The surface that the nanobody covered on its target, a bacterial DUF1987 domain-containing protein, ran from the amino terminus and first strand to the face of a helix. It combined nonpolar side chains with acidic residues and exposed backbone groups. Every statement about binding here was inferred from predicted structures, and nothing was measured.

The target sequence was: MDNLDITATETTPEIKFDFSNHHFLFGGESYPEHSDEFYRPILESIQQYSQNDSNEPATFVFKLTYFNSSSARVLMKLFELIDEMGENREINVEWHYHEEDDTMEEFGEDFSDDIENANFKLMSYSDD

The starting nanobody, numbered sequentially rather than by an antibody scheme, was: EVQLVESGGGLVQAGGSLRLSCVASGIDLSNHALAWYRQPPGNERDWVATIKDSNTLYADSVKGRFTVSRDNAKNTLYLQMNSLEPEDTATYYCWDAQHEIWGQGTLVTVSS

In silico complex, binder last:
């Protein structure tokens, strides 16, 4: 699979998928005007990745600082795909949030509660 | 004024080929993630293919039949469609993920 690299804008996140190294980054803010269309190739690429026969560990890194409700629905679909992959493979999820951002921490906790088959870690950071 | 304009649609028989073009004005498409979508009659808009630099991704339904490409010097995105099937009948749109803008669409009709 070819790598997927979408540069962040003020309203759309950075997407950096390295399929050969099994590393998937989401960063920045997510409130796209057309969230289904922005995320469709992203979700489809992960679906196609999940169908490949690989036993290598995969890591999903979320460094989101904001997301709207339509992006939250996409994240729920994404975590369903991630959890399904984890049934047969080691999957690591890192949810990064600013230590003062109670809302982003709560979202991470809620997503973590729904995950059965992946190693979900909440990781706070500071302004340093 | 920023615009994407699709062209190249039409009526074609099953098994045939078409090449779609999407020409941009008012923006430079270089380094953008660009996509083709299609909307079959009476259905929702569906993803077809995405290109960023030389990297391409395809929906499973079009793999091996469709090829997305770009010509940065002409500020143009292309979709080569081969082995067309009646299920490929749709209005085809180009999409710039960085500006979140659509073209107006070009209709492709594949007759059996």
């Amino acid at each position: 699979m070819d790598n997927l690299d979408i540069t962040a804008t003020e309203t759309t996140p950075e997407i950096k998928f390295d399929f050969s190294n099994h590393h998937f980054l989401f960063g920045g803010e997510s409130y796209p005007e057309h969230s289904d269309e922005f995320y469709r190739p992203i979700l489809e690429s992960i679906q196609q990745y999940s169908q490949n026969d690989s036993n290598e560990p995969a890591t999903f890194v979320f460094k989101l600082t904001y997301f709207n409700s339509s992006s939250a629905r996409v994240l729920m679909k994404l975590f369903e795909l991630i959890d399904e992959m984890g049934e047969n493979r080691e999957i690591n999820v890192e949810w990064h949030y600013h230590e003062e951002d109670d809302t982003m921490e709560e979202f991470g906790e809620d997503f973590s509660d729904d995950i059965e088959n992946a190693n979900f870690k909440l990781m706070s950071y500071s302004d340093d | 004024e920023v615009q994407l304009v699709e062209s190249g649609g039409g009526l074609v028989q099953a098994g045939g080929s078409l090449r779609l073009s999407c020409v941009a004005s008012g923006i430079d498409l270089s380094n953008h993630a660009l996509a083709w979508y299609r909307q079959p009659p009476g259905n929702e808009r569906d993803w077809v293919a995405t290109i960023k630099d030389s990297n391409t991704l395809y929906a499973d339904s079009v793999k091996g039949r469709f090829t997305v490409s770009r010509d940065n010097a002409k500020n143009t995105l292309y979709l080569q469609m081969n082995s067309l099937e009646p299920e490929d009948t749709a209005t085809y749109y180009c999409w710039d993920a960085q500006h979140e803008i659509w073209g107006q669409g070009t209709l492709v009709t594949v007759s059996s």

In the starting model, the binder's CDR2 lay along target residues D2 to D5 and reached Q48, while CDR3 met T7, P32 to H34, and F38. Framework residues Y37 and W102 rested on target E37, and W47 on target R40, P41 and E44. Each mutant carried substitutions in the binder and was compared with the parent sequence, the best design up to that point.

The mutant N55K/L57I/Y58W was predicted to be strongly deleterious. In the parent sequence, these CDR2 positions had engaged target D2 and N3, L4, and Q48, respectively. The mutant could not be placed reliably, so no individual substitution could be blamed.

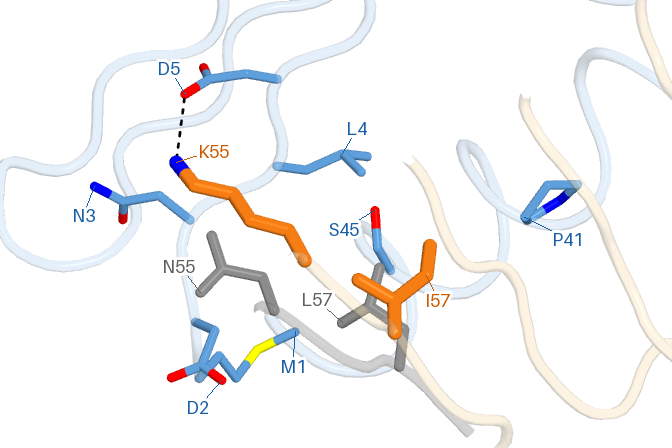
L57I and N55K near target D2, N3 and L4, with old side chains in gray, new ones in orange and target residues in blue. The close-ups each come from a single predicted structure, whose polar contacts are dashed; the description keeps to bonds found in a majority of the models.

With A33G/Y58R/W95M, predicted affinity decreased sharply. The binder's A33, in CDR1, had touched target I6, its W95 had covered target H34 and E37, and its Y58 backbone had bonded to Q48. No dependable complex emerged, perhaps because glycine and methionine offered less packing surface.

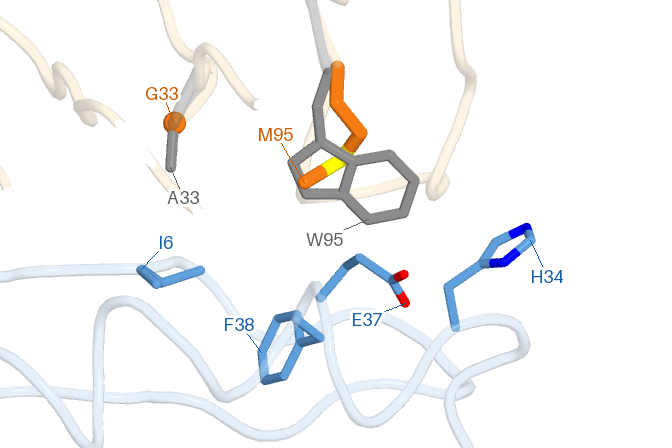
W95M and A33G, overlaid on the earlier pose, with target I6, H34, E37 and F38.

The calculation strongly disfavored Q98N/E100Q in CDR3. Binder Q98 had hydrogen-bonded to the backbone of target T7, and E100 to that of target E33 and H34. Both changes were conservative, yet the binding mode became uncertain, leaving no contacts to explain the loss.

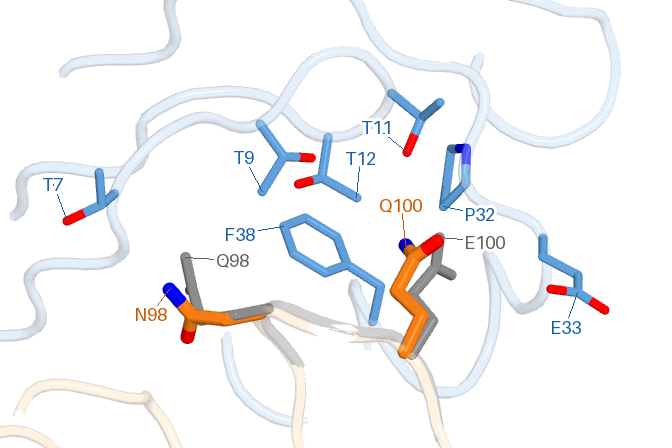
E100Q and Q98N, overlaid on the earlier pose, with target T7, P32, E33 and F38.

L57I/A97V was predicted to be beneficial and became the parent sequence. Isoleucine retained the contact with target L4 and added S45, while valine, in CDR3, kept F38 and added I6. The broader packing of these branched side chains plausibly outweighed a lost hydrogen bond between binder K52 and the target D5 backbone.

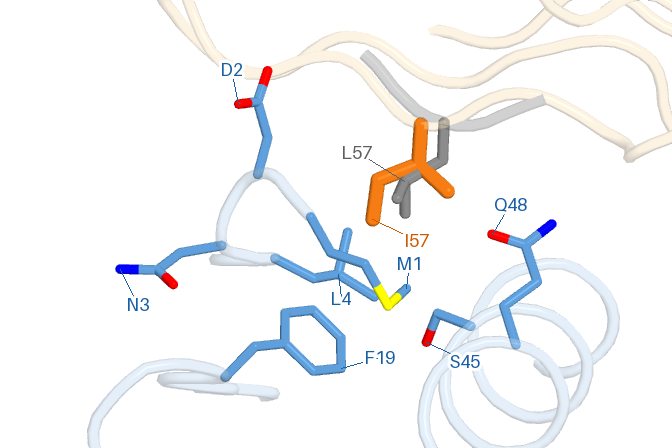
L57I beside target L4, S45 and Q48.

Predicted affinity fell steeply for Y58I/E100R, and no trustworthy pose was found. Binder E100 had lain against target P32 to H34, accepting backbone hydrogen bonds that arginine, a donor, was probably unable to reproduce. The accompanying change at Y58, next to target Q48, might also have contributed.

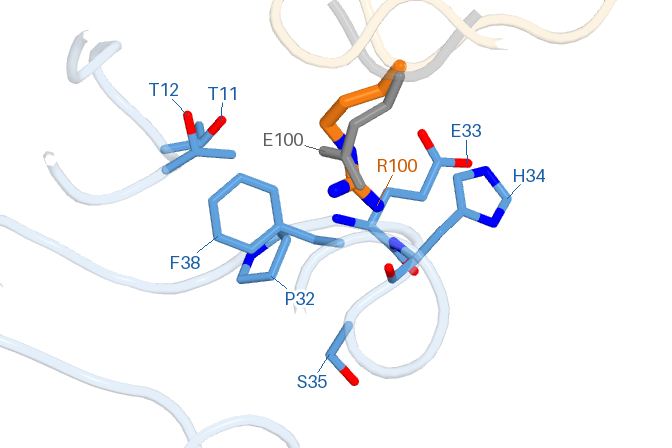
E100R, overlaid on the earlier pose, with target P32, E33 and H34.

A33L/K52N was disfavored by the calculation. Leucine packed more fully on target I6 than alanine had, but the shorter asparagine only grazed L4 and D5, where lysine had rested on D5. Binder T56 and K63 also lost hydrogen bonds to target D2 and Q48, and binder D60 approached the like-charged target E44. These costs apparently exceeded the gains in packing.

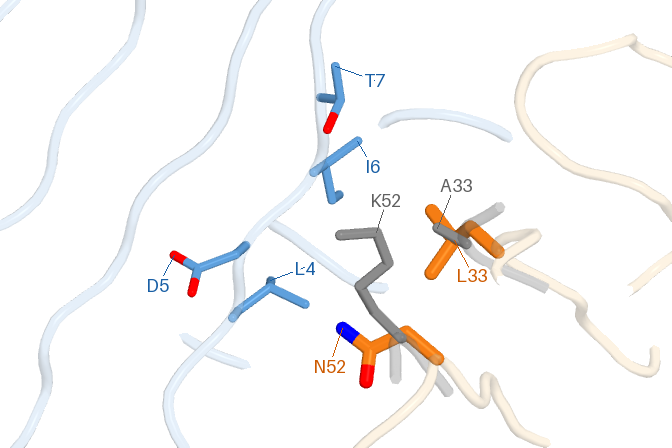
K52N and A33L beside target L4, D5 and I6.

For A59V/E100R, the predicted effect was severely deleterious. Binder A59, in CDR2, had made only marginal contact with target Q48, whereas E100 had held the P32 to H34 loop. The pose was again unresolved, casting suspicion on the recurring arginine, although it was never tested alone.

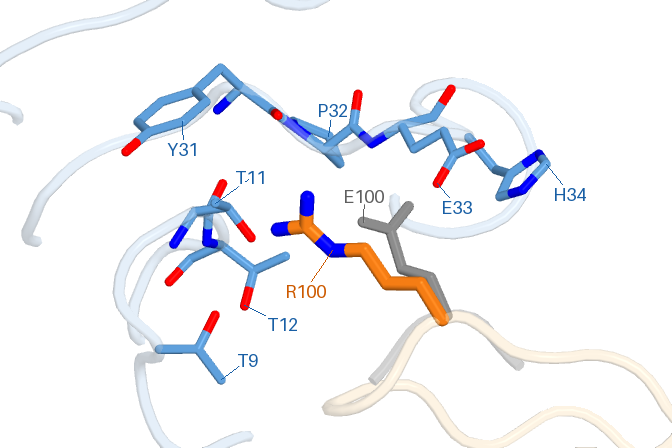
E100R, overlaid on the earlier pose, near target Y31 to H34.

The CDR2 mutant T50S/I57P was heavily disfavored by the calculation and gave no credible complex. Binder T50 had just reached target P41, and I57 had packed against L4 and S45. Proline restricts the backbone and lacks an amide hydrogen, so it may have distorted this segment.

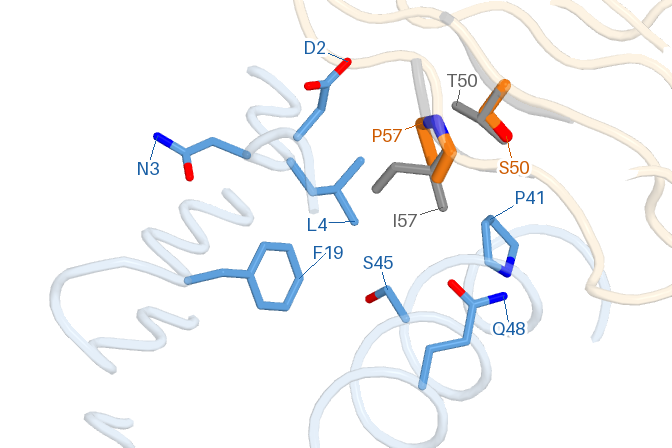
I57P and T50S, overlaid on the earlier pose, with target L4, P41 and S45.

A33L/E100Q produced a large increase in predicted affinity and was carried forward. The nanobody shifted on the target. Where alanine had brushed target I6, leucine met the nonpolar L4, P41 and I42, and glutamine left the P32 to H34 loop for T12 and F38. Binder T50 settled on P41 and K52 engaged N3 and L4, although the salt bridge from binder D46 to target R40 was lost. Each substitution had appeared in a disfavored mutant, suggesting that its value depended on its partners and the resulting pose.

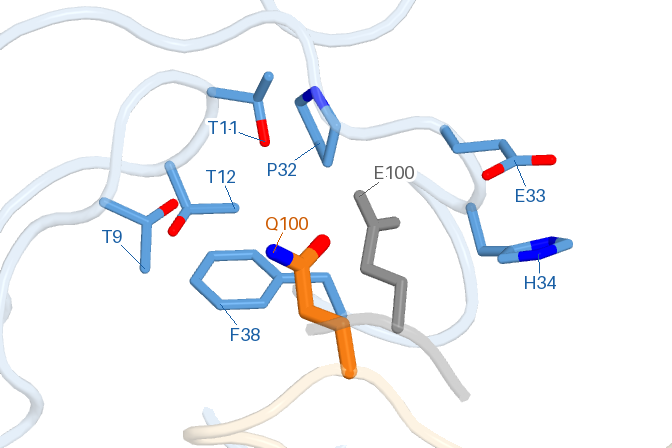
E100Q among target T12, P32, E33, H34 and F38.

S54R/N55R was predicted to be highly deleterious. In the shifted parent, the binder's S54 backbone bonded to target D2 and its N55 to Q48. The mutant had no well-defined placement; adjacent arginines may have crowded the CDR2 turn despite the nearby acidic residue.

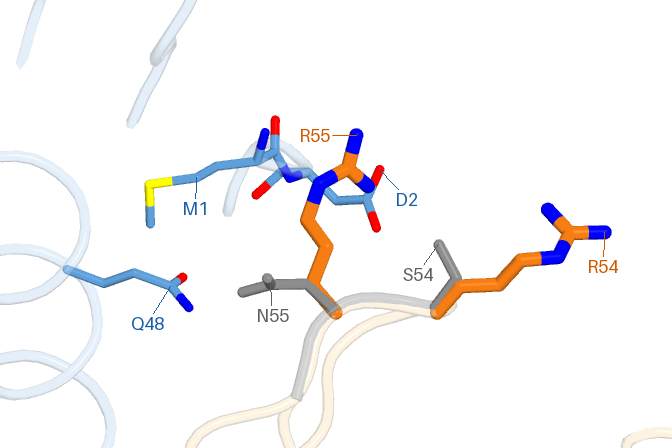
N55R and S54R, overlaid on the earlier pose, with target M1, D2 and Q48.

The calculation favored K52N/D53G/Q98N, which became the parent sequence. N52 hydrogen-bonded to the backbone of target D2 and N3, whereas lysine had bonded to N3 and packed on L4. Glycine removed a carboxylate that had sat close to target D2, probably relieving repulsion. N98 stayed against target I6 but moved its hydrogen bond from the backbone of T7 to that of D5. The credit could not be divided among these changes.

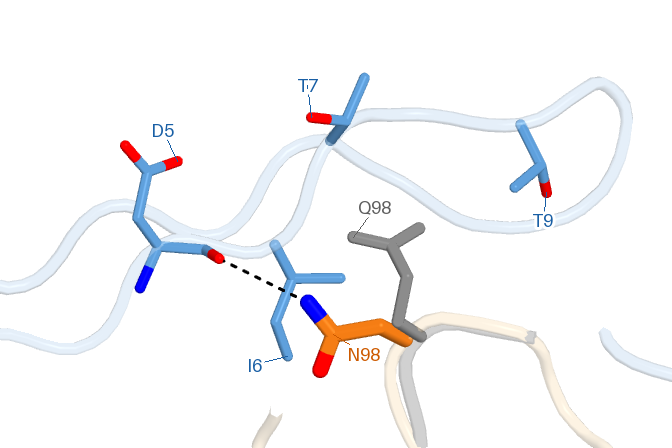
Q98N beside target D5, I6 and T7.

Predicted affinity decreased with N55T/V97I. Threonine bonded to the target D2 backbone but gave up asparagine's contacts with M1 and Q48, and the neighboring binder T56 also released Q48. Isoleucine kept target F38 and reached I6 and I42, but left P41, while binder N98 lost its packing on I6. The larger side chain thus seemed to redistribute the packing without making up for the lost bonds.

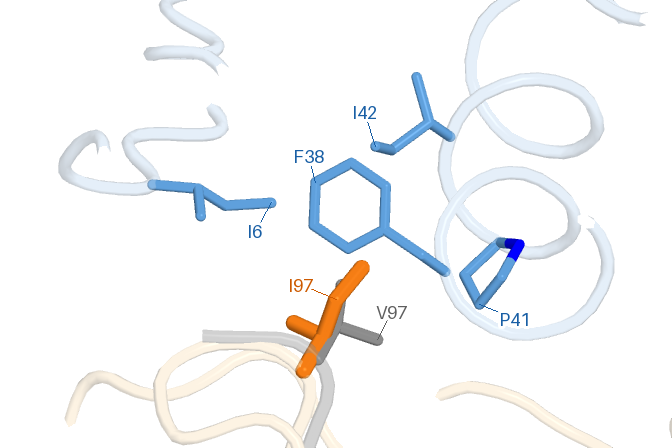
V97I among target I6, F38, P41 and I42.

S54D/N55Y/N98D was strongly disfavored by the calculation, with no reliable binding mode. Binder S54 had hydrogen-bonded to target D2, N55 to Q48, and N98 to the D5 backbone. The new aspartates would have faced an already acidic stretch, making repulsion a reasonable explanation.

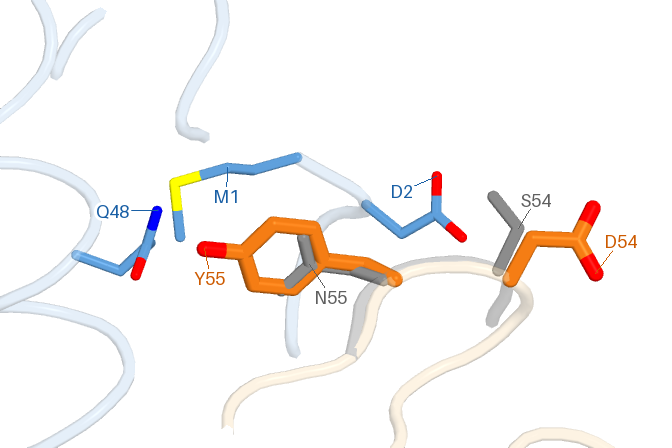
N55Y and S54D near target M1, D2 and Q48.

The calculation judged L33S/T56I deleterious. Serine scarcely reached target L4 and P41, on which leucine had packed, and I56 lost the backbone hydrogen bond that T56 had made to target Q48. Binder N55 also turned from Q48 toward D2. Both the nonpolar core and its polar rim appeared to loosen.

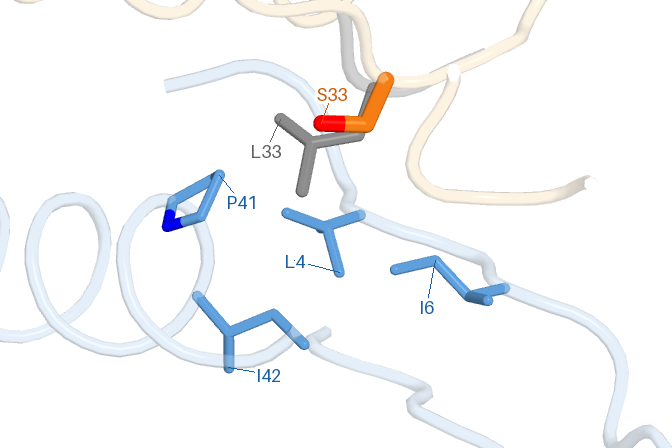
L33S facing target L4, I6, P41 and I42.

A large drop in predicted affinity accompanied G53L/N55D/I57P. Binder G53 had skirted target D2, N55 had contacted M1 and Q48, and I57 had lain across E44, S45 and Q48. As with the earlier proline mutant, no convincing pose remained, consistent with a disturbed CDR2 backbone, though added bulk and charge could also have mattered.

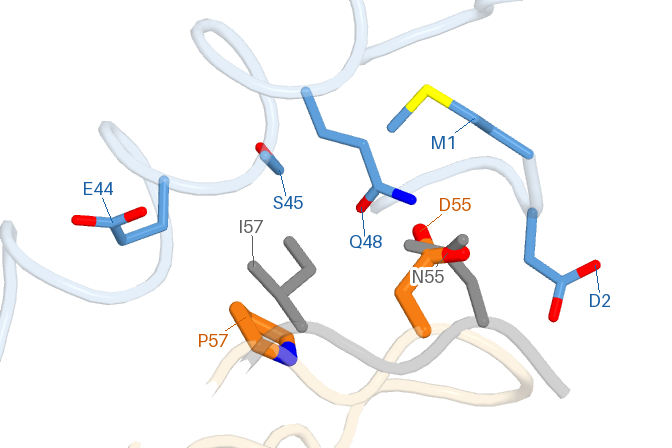
N55D and I57P near target M1, D2, E44, S45 and Q48.

L33D/T50S/S54G was predicted to be markedly deleterious. Aspartate made only slight contact with the nonpolar target patch that leucine had occupied, and serine, lacking threonine's methyl group, withdrew from P41. Glycine preserved the backbone bond to target D2 but not the side-chain bond, and binder N55 lost Q48. A charge facing nonpolar residues was probably costly.

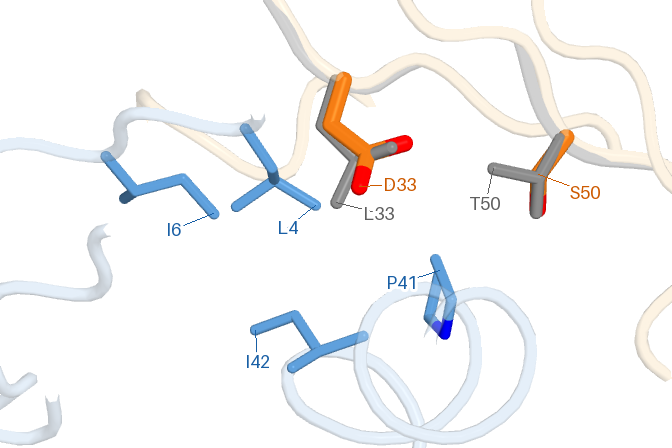
L33D and T50S facing target L4, P41 and I42.

The mutant S54R/N55Y was disfavored by the calculation. Arginine kept only the backbone bond to target D2, forming no salt bridge in place of serine's side-chain bond. Tyrosine packed on target M1 and Q48 without asparagine's hydrogen bond, and binder T56 lost its own bond to Q48. Extra bulk seemed a poor replacement for these polar contacts.

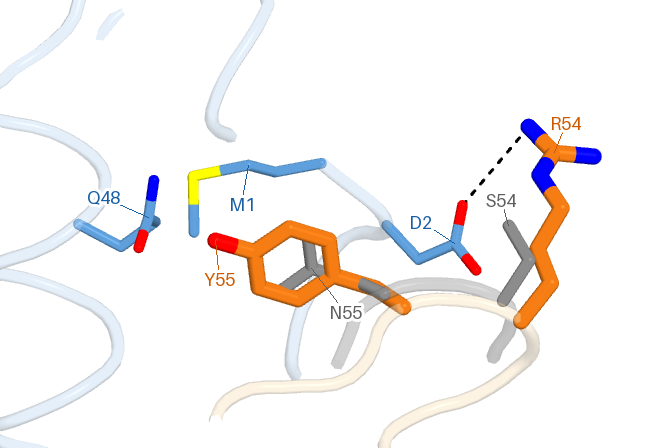
N55Y and S54R beside target M1, D2 and Q48.

Predicted affinity decreased greatly with S54K/I57H. Lysine likewise forfeited serine's side-chain bond to target D2. Histidine retained target E44 and Q48 and hydrogen-bonded to the latter, but left S45, and binder T56 lost its bond to Q48. These modest changes did not fully explain the size of the loss.

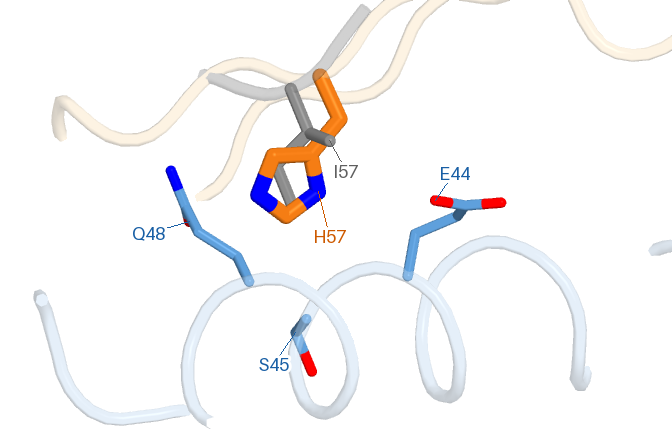
I57H against target E44, S45 and Q48.

The best design overall combined A33L, K52N, D53G, L57I, A97V, Q98N and E100Q. Its predicted affinity was far above that of the starting nanobody, and its interface was modelled with confidence.

Its sequence was: EVQLVESGGGLVQAGGSLRLSCVASGIDLSNHLLAWYRQPPGNERDWVATINGSNTIYADSVKGRFTVSRDNAKNTLYLQMNSLEPEDTATYYCWDVNHQIWGQGTLVTVSS

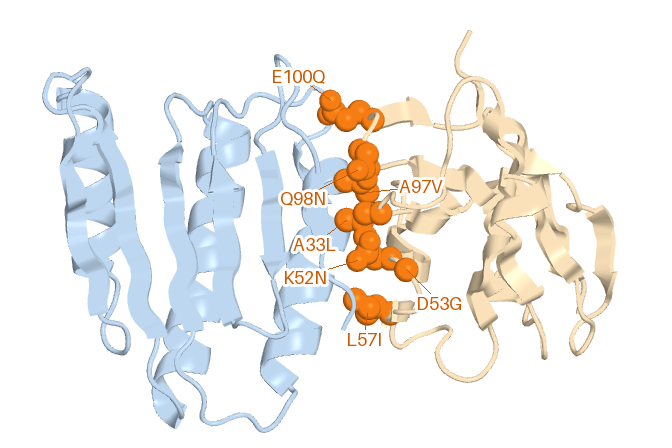
The final complex, with the target in pale blue, the binder in pale orange and side chains differing from the start as orange spheres.

Taken together, the predictions favored medium-sized aliphatic side chains at the center of the interface: binder L33 on target L4 and P41, V97 on F38 and P41, and I57 along E44, S45 and Q48, supported by T50 on P41. The aromatic binder residues Y37, W95 and W102 remained on target E37, and W47 on R40 and E44, although among these only W95 was ever varied. At the rim, the calculation favored compact, uncharged residues: binder N52 and N98 for the target's amino-terminal backbone, G53 and S54 beside D2, N55 and the T56 backbone for Q48, and Q100 against T12 and F38.

The predictions argued against small or charged side chains at binder position 33, proline at 57, arginine at 100, long basic residues at 54, acidic residues near target D2 and D5, and changes that released Q48. Because substitutions were always tested together, these preferences applied to combinations, and several residues of the best design had been disfavored in other company.